# Tuning an antibody Fv against a ChsH2 OB-fold protein

Our target is a ChsH2 C-terminal OB-fold domain-containing protein from Pseudomonadota: MKIIKRTDSHIRDTPGGMVLVATQAGGQPAQFPPIEFVHHDQPIEEIELGPTGSLYSFTVVHPGKDKPAYALAMVDFEPGVRAFGRLLFDGSPPAIESRVRVVPFALPDGTPDYAFQEQ

Our starting binder is an antibody Fv: VH: QVQLQESGPGLVKPSETLSLTCTVSGYSISSGGLWGWIRQPPGKGLEWIGSIFSSGITYYNPSLKTRVTISVDTSKNQFSLKLSSVTAADTAVYYCARMHPNFYIEGLPLDDDTGIWGQGTMVTVSS VL: QSALTQPPSASGSPGQSVTISCTGTSSNIGYGNFVSWYQQHPGKAPKLMIYEVSKRPSGVPDRFSGSKSGNTASLTVSGLQAEDEADYYCSSLASIFQTVFGGGTKLTVL

Modelled complex:
């Protein structure tokens, strides 16, 4: 079986805010990014992560050549799923274990994606 | 000195397709950008119709999305709007714009000419 | 859900300050999402006055300022002048990468 990857299957808008979409197959732990194909006879269920999570760790990347620094974070969500993404903040970085929010973050061509922002 | 100019028929019959073109001068669409269509019925507020990235990726107002197509032609430095099955409720001034996004976006070229709108063109839907 | 909520009108005398509110939700104004403000004189196209909550394009006087707190964004026009009489619209995110405008506020000077 071959599944064509969708560019926005990992994000969802809800009345409570933007969430990430994890998948859970056959009683296994939920995982993010979502699984893009199924094994025979295993159902795939979707689980929403967010709109907030807990900052587990981050790092600041310094690409050089006059390019601005940016941050990458690992964020823990209540169903025990960890997600990796960009971390947005003004001034000092947020504290470890503080709450961060899932926000829209488009790639240069407009492809929909996400980031984490201090609350 | 970026300029945007709307063009197209000012009168459209009910049930037909409204078709408008925005011509961009002073900036190459292929350089990147977010290009929008907004309308304003007489005496009323602004309604976002949809936007298109220079790449061709589109986003539409959900209330209009079944009737709207926005496209870009980088070779002509133009982007366009088609709104099908029009009624009198579609009578409005139609604006095109180089949008300043209300969300984070990586590497979009933003300058003093971002957020520039065209003059607008009145489209009347009437028998 | 309606668009962003603005008062239908506001007024002030020359030299005074006026603040126009724009109230949304935690999924647009309340997040770190951006807010833009547009000025529209009768018969004219809208002009961008504020972007990214509080930034001014080149050529916009510094007596125009923007801010937000919670789910409410504010446009403040200080040193009010006659030419500031116009309609003002806020704009923000409606859904992932979708845009919404407020209903507009007619600002009257005098």
């Amino acid at each position: 079986m071959k599944i064509i990857k969708r560019t926005d299957s990992h994000i969802r808008d809800t009345p409570g805010g933007m969430v990430l979409v994890a998948t859970q197959a056959g009683g296994q732990p939920a995982q993010f990014p979502p699984i893009e194909f199924v094994h025979h006879d295993q159902p795939i269920e979707e689980i929403e992560l967010g709109p907030t999570g807990s900052l587990y760790s981050f790092t600041v990347v310094h690409p050089g050549k006059d390019k601005p620094a940016y941050a990458l974070a690992m964020v823990d969500f209540e169903p025990g799923v960890r997600a990796f993404g960009r971390l947005l903040f003004d001034g000092s970085p947020p504290a470890i274990e503080s709450r961060v929010r899932v926000v829209p973050f488009a790639l240069p061509d407009g492809t929909p994606d996400y980031a984490f922002q201090e609350q | 000195q970026v300029q945007l100019q709307e063009s197209g028929p000012g009168l459209v019959k009910p049930s037909e397709t409204l078709s408008l073109t925005c011509t961009v001068s002073g900036y190459s669409i292929s350089s990147g950008g977010l290009w929008g269509w907004i309308r304003q019925p007489p005496g009323k507020g602004l309604e976002w119709i949809g936007s298109i990235f220079s790449s061709g990726i589109t986003y539409y107002n959900p209330s209009l999305k079944t009737r709207v197509t926005i496209s870009v032609d980088t070779s002509k430095n133009q982007f366009s709007l088609k709104l099908s099955s029009v009624t009198a409720a579609d009578t409005a001034v139609y604006y095109c714009a180089r949008m300043h996004p209300n969300f984070y976006i990586e590497g979009l070229p933003l300058d003093d000419d971002t957020g520039i709108w065209g003059q607008g063109t009145m489209v009347t839907v009437s028998s | 859900q309606s668009a962003l909520t603005q008062p239908p009108s506001a007024s002030g005398s020359p030299g005074q300050s006026v603040t126009i509110s724009c109230t949304g939700t935690s999924s647009n104004i309340g997040y770190g999402n951006f807010v833009s403000w547009y000025q529209q004189h009768p018969g004219k196209a809208p002009k961008l006055m504020i972007y990214e909550v509080s930034k001014r394009p080149s050529g916009v006087p510094d007596r125009f300022s923007g801010s937000k707190s919670g789910n409410t964004a504010s446009l403040t026009v200080s040193g009010l002048q006659a030419e500031d009489e116009a309609d003002y619209y806020c704009s923000s995110l409606a859904s992932i990468f979708q845009t919404v405008f407020g209903g507009g506020t007619k600002l009257t000077v005098l």

Numbering runs sequentially along each chain. Binder residues carry VH or VL, and unprefixed residues belong to the target.

The site is mostly strands. VH CDR-H3 pairs with the backbone of A106, VH CDR-H2 covers D109 and G110, and the VL loops reach D13, M18 and R101. Every structure and outcome I describe is computed, with none measured at the bench. Each trial modifies the best design so far, which I call the baseline.

## Trial 1: VH F53N and VL Y31W

VH F53 rests against D109 and G110, and VL Y31 against G17 and R101. Predicted affinity declines from the baseline. VH N53 hydrogen-bonds to the D109 backbone, but packing around D109 thins, and VL W31 keeps only R101. Lost surface contact may outweigh the new bond.

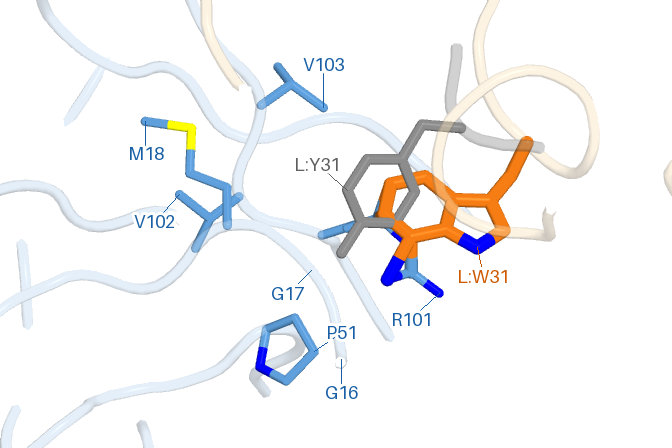
VL Y31W, old side chain gray and new orange, with target residues including G17 and R101 in blue. The close-ups each come from a single predicted structure, whose polar contacts are dashed; the description keeps to bonds found in a majority of the models.

## Trial 2: VH Y59A/Y104T

VH Y59 hydrogen-bonds to the G110 backbone. VH Y104 lies against L88 and F105, pairs backbones with A106 and hydrogen-bonds to Q117. The model suggests that these mutations greatly loosen binding. No reliable pose emerges, so I can only suspect that the smaller side chains leave gaps.

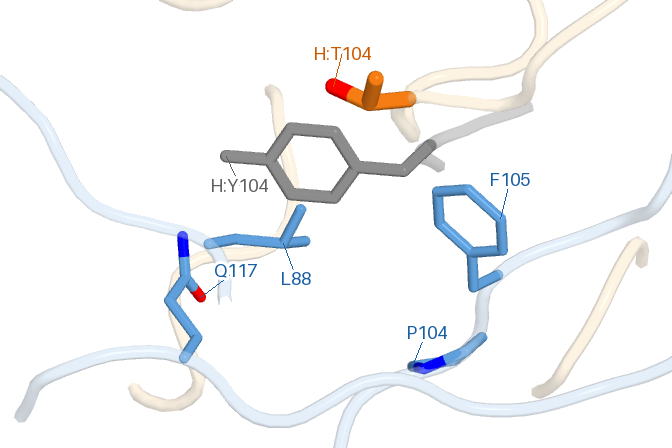
VH Y104T, overlaid on the baseline pose near L88, F105 and Q117.

## Trial 3: VH Y104H and VL G32M

We again replace the tyrosine covering L88 and F105, together with VL G32, which grazes Q117. Predicted affinity drops sharply, and the binder's placement is uncertain. Histidine may be too small and polar for that hydrophobic patch, or methionine may crowd its loop.

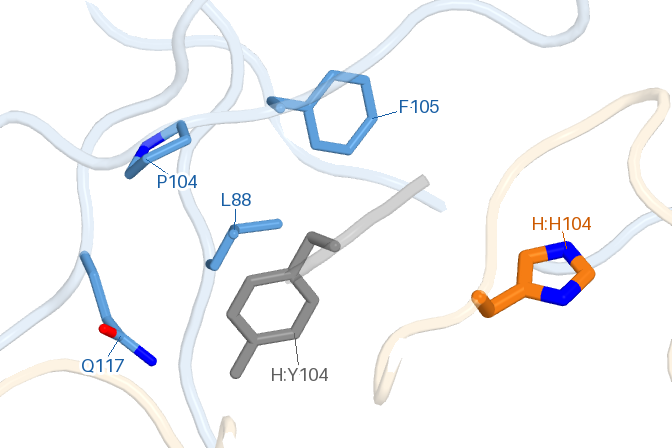
VH Y104H, overlaid on the baseline pose beside L88 and F105.

## Trial 4: VH Y59N/Y104L and VL S95Y

These positions hydrogen-bond to G110, Q117 and D13, respectively. Against the target, the variant is predicted to perform far worse than the baseline, with no dependable pose. Leucine keeps hydrophobicity without a flat ring, but we cannot separate its effect from the others.

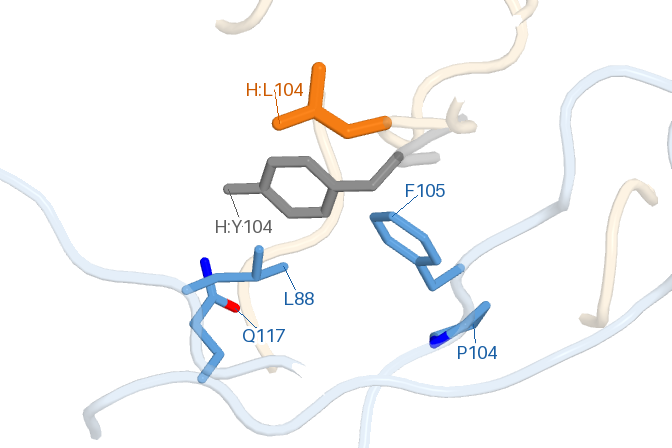
VH Y104L, overlaid on the baseline pose near L88, P104 and F105.

## Trial 5: VH F53Y/S55G

Both residues touch D109, and VH S55 hydrogen-bonds to its backbone. As I read the prediction, this pair is a large loss for binding. VH Y53 keeps its packing and bonds to the P108 backbone, but VH G55 makes no lasting contact and VH I57 leaves D109. Losing the serine's grip plausibly costs more than the tyrosine adds.

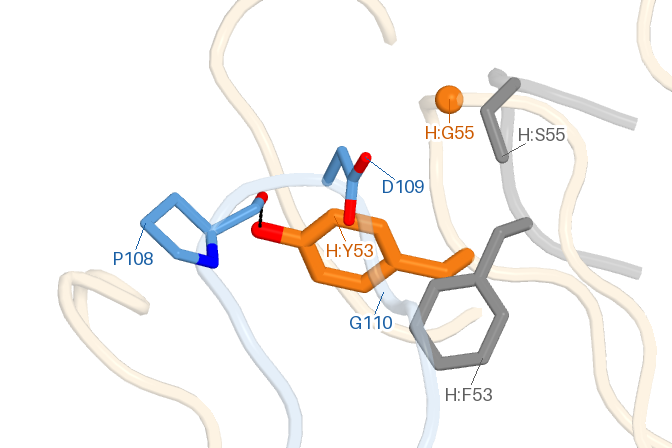
VH F53Y/S55G beside P108, D109 and G110.

## Trial 6: VH Y59H and VL S95Y

VH Y59 bonds to the G110 backbone, and VL S95 to D13. The computed comparison with the baseline reads far worse, and the pose is unresolved. Histidine may fall short of G110, while tyrosine may be too bulky beside D13.

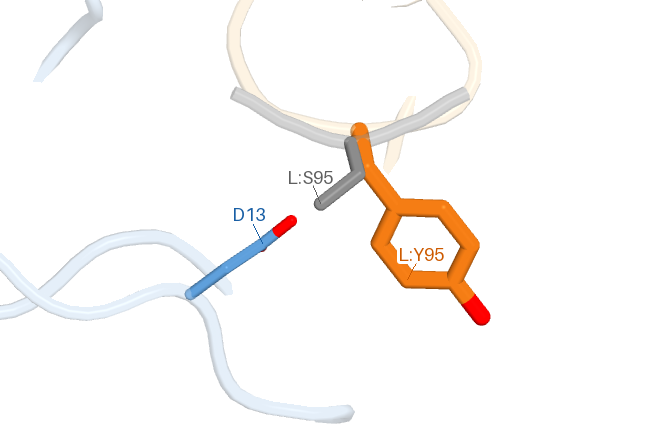
VL S95Y beside D13.

## Trial 7: VH Y104W and VL S95N/F97G

VH Y104 covers L88 and F105, VL S95 bonds to D13, and VL F97 touches P104, F105, A106 and P112. Predicted affinity shows no real departure from the baseline, which we keep.

VH W104 retains the packing and backbone pairing but drops the Q117 bond. VL N95 merely touches D13, VL G97 loses the phenylalanine's contacts, and VH F103 gains F105. I infer that a large ring at VH 104 may matter more than its hydroxyl, although gains and losses could be cancelling.

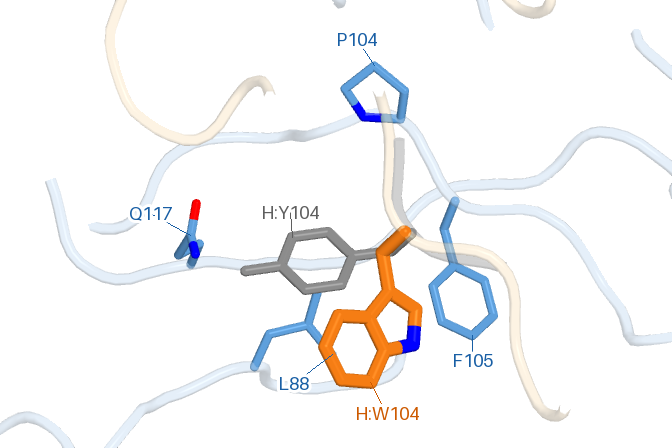
VH Y104W near L88, F105 and Q117.

## Trial 8: VH Y59W and VL Y31R/I96L

VH Y59 bonds to G110, VL Y31 meets G17 and R101, and VL I96 touches R12, D13 and M18. Modelling suggests much looser binding, without a trustworthy pose. Arginine beside R101 could bring charge repulsion, and tryptophan may not reproduce the tyrosine's bond.

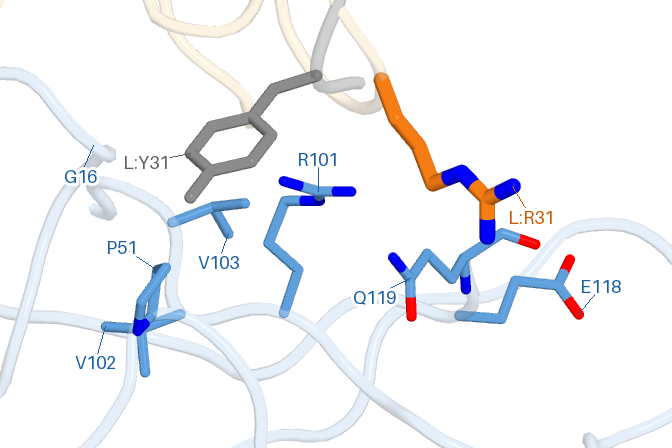
VL Y31R, overlaid on the baseline pose near P51 and R101.

## Trial 9: VH M99E and VL I96V

VH M99 has no persistent target contact, while VL I96 sits against R12, D13 and M18. Predicted affinity increases, and both mutations enter the baseline. VH E99 makes no stable contact either, and VL V96 simply loses R12, so the contacts don't explain the gain.

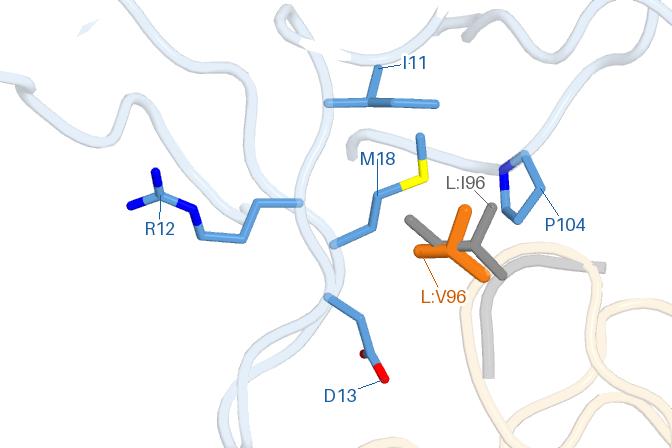
VL I96V near R12, D13 and M18.

## Trial 10: VH I105V and VL N28D

VH I105 leans on A106, and VL N28 has no regular target partner. The variant is expected to perform worse than the baseline. Valine still reaches A106 and aspartate adds no contact, but VH E106 loses L107, perhaps through a subtle change in loop shape.

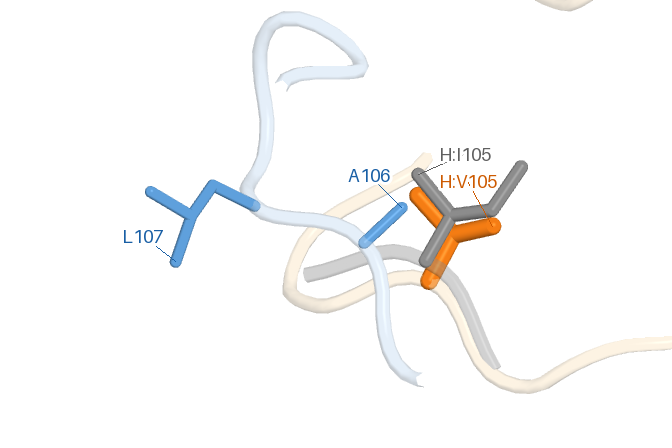
VH I105V beside A106 and L107.

## Trial 11: VL V96F/Q98Y

VL V96 touches D13 and M18, while VL Q98 makes no consistent contact. The way I see it, this pair is a non-event for predicted binding, so the baseline stands. VL F96 adds I11 and R12, and VL Y98 brushes D13, but VL F97 loses A106. These changes may offset one another.

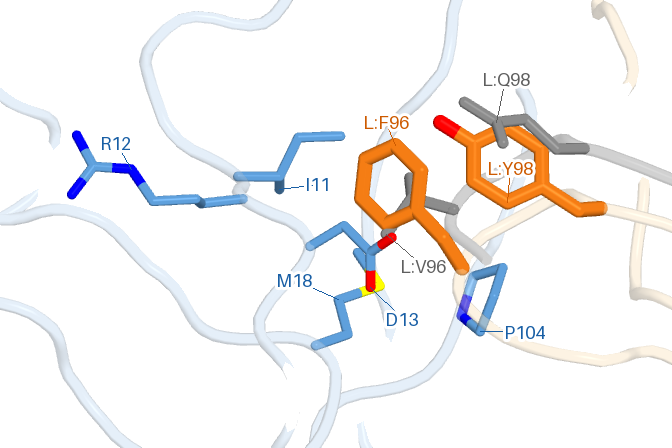
VL V96F/Q98Y near I11, R12, D13 and M18.

## Trial 12: VH F53Y/F103E

VH F53 covers D109 and G110, and VH F103 skims P104 and A106. Compared with the baseline, the prediction comes back worse. The binder shifts: VH Y53 now meets M18 and P104, while VH E103 touches P104 and P112 and bonds to the F105 and D113 backbones. VL S95 loses its D13 bond. The new contacts apparently fail to repay the rearrangement.

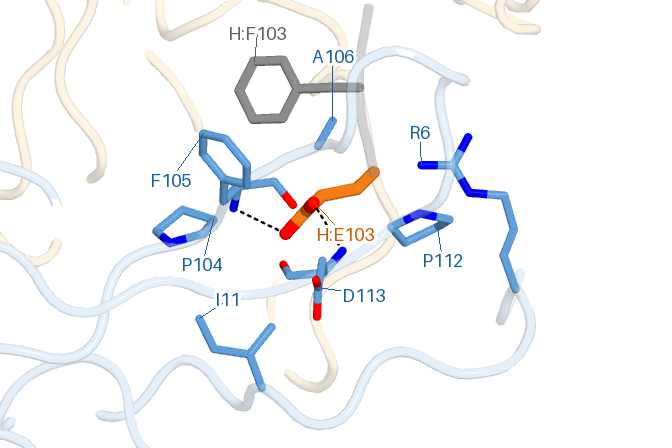
VH F103E near F105, P112 and D113, with the baseline binder overlaid on the new pose.

## Trial 13: VH S55N/F103S and VL N33L

VH S55 bonds to the D109 backbone, VH F103 lightly touches P104 and A106, and VL N33 bonds to Q117. Predicted affinity declines steeply, with no convincing pose. Disturbing two hydrogen bonds at once is a possible cause.

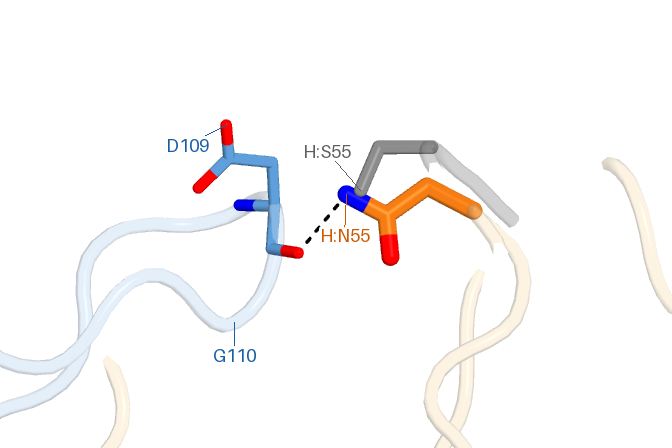
VH S55N beside D109 and G110.

## Trial 14: VL S95G/V96S

VL S95 touches and hydrogen-bonds to D13, while VL V96 rests on D13 and M18. The modelled complex suggests tighter binding, and we carry both mutations forward. VL G95 only grazes D13, but VL S96 bonds to it through both backbone and side chain, and touches P104. Glycine's flexibility may let its neighbour turn toward the aspartate.

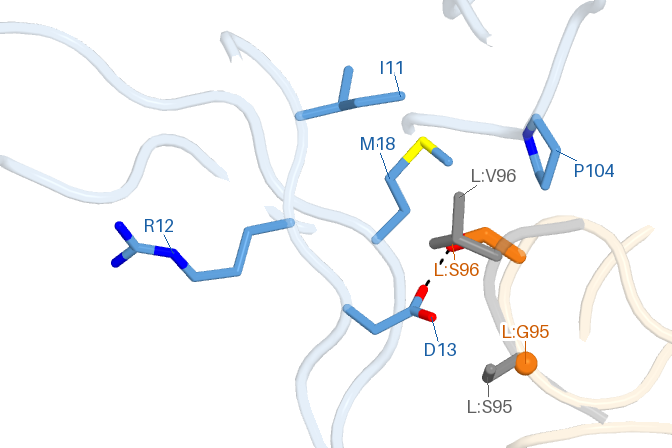
VL S95G/V96S near D13, M18 and P104.

## Trial 15: VH F103Y and VL Y31Q/F97Y

VH F103 touches A106. VL Y31 now contacts G17, R101, V103 and P104 and bonds to the M18 and V102 backbones. VL F97 spans P104 through A106, plus P112. Predicted affinity decreases.

VL Q31 keeps only G17 and R101, and VH Y103 moves to P104. VL Y97 trades some packing for bonds to the F105 and D113 backbones. Elsewhere, VH I57 loses T111 and VL S27 its bond to P15. I suspect the lost contacts outweigh the added bonds.

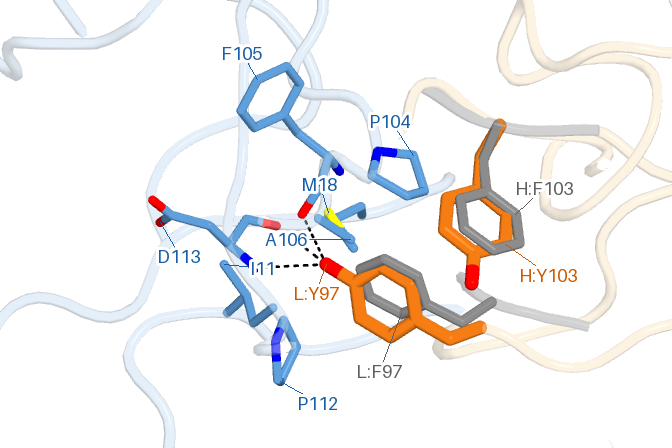
VL F97Y and VH F103Y near P104, F105 and D113.

## Trial 16: VH S54P and VL S96M/T99G

VL S96 bonds to D13 and touches P104, while VH S54 and VL T99 lack stable target contacts. The computed result is better, making this the baseline.

VL M96 keeps the backbone bond to D13 and spreads across I11, R12, D13, M18 and P104. VL Y31 gains bonds to P51 and R101, although it and VL L93 leave P104, and VL S27 loses its P15 bond. Methionine may mould itself to this patch, but the proline and glycine, still without steady contacts, could contribute by reshaping their loops.

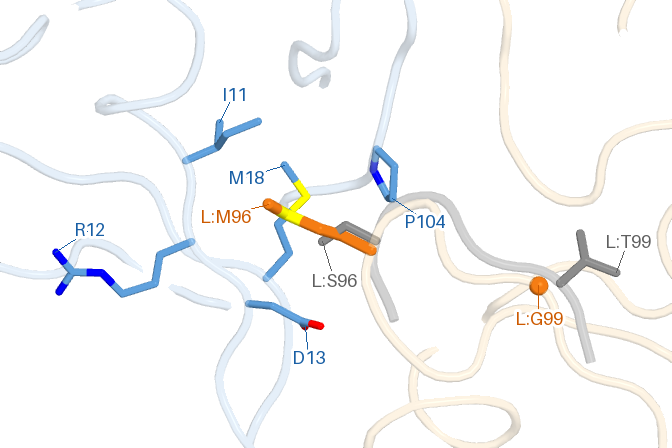
VL S96M/T99G near I11, D13, M18 and P104.

## The final design: VH S54P/M99E and VL S95G/I96M/T99G

Our best design has a confidently modelled interface and is predicted to bind far better than the start: VH: QVQLQESGPGLVKPSETLSLTCTVSGYSISSGGLWGWIRQPPGKGLEWIGSIFPSGITYYNPSLKTRVTISVDTSKNQFSLKLSSVTAADTAVYYCAREHPNFYIEGLPLDDDTGIWGQGTMVTVSS VL: QSALTQPPSASGSPGQSVTISCTGTSSNIGYGNFVSWYQQHPGKAPKLMIYEVSKRPSGVPDRFSGSKSGNTASLTVSGLQAEDEADYYCSSLAGMFQGVFGGGTKLTVL

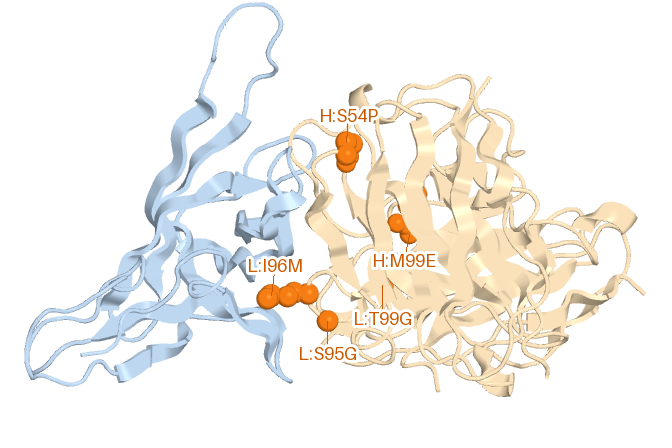
The final complex, target pale blue and binder pale orange, with side chains that differ from the start as orange spheres.

## What this target wants

Mutations always come in groups here, so preferences at single positions are inferences. The predictions favor a large aromatic at VH 104 over L88 and F105. Beside it, the untested VH E106 pairs backbones with A106 and forms a salt bridge with R86. Around D109 and G110, they favor keeping VH F53 for packing and the hydroxyls of VH S55 and VH Y59 for bonds to the target backbone.

On VL, they favor tyrosine at 31, a small residue at 95, and a backbone bond from 96 to D13. Several side chains fit VL 96, with methionine in the best design.

They argue against shrinking VH 104, replacing VH S55 or VH Y59, putting a bulky ring at VL 95, and trading established packing for new hydrogen bonds.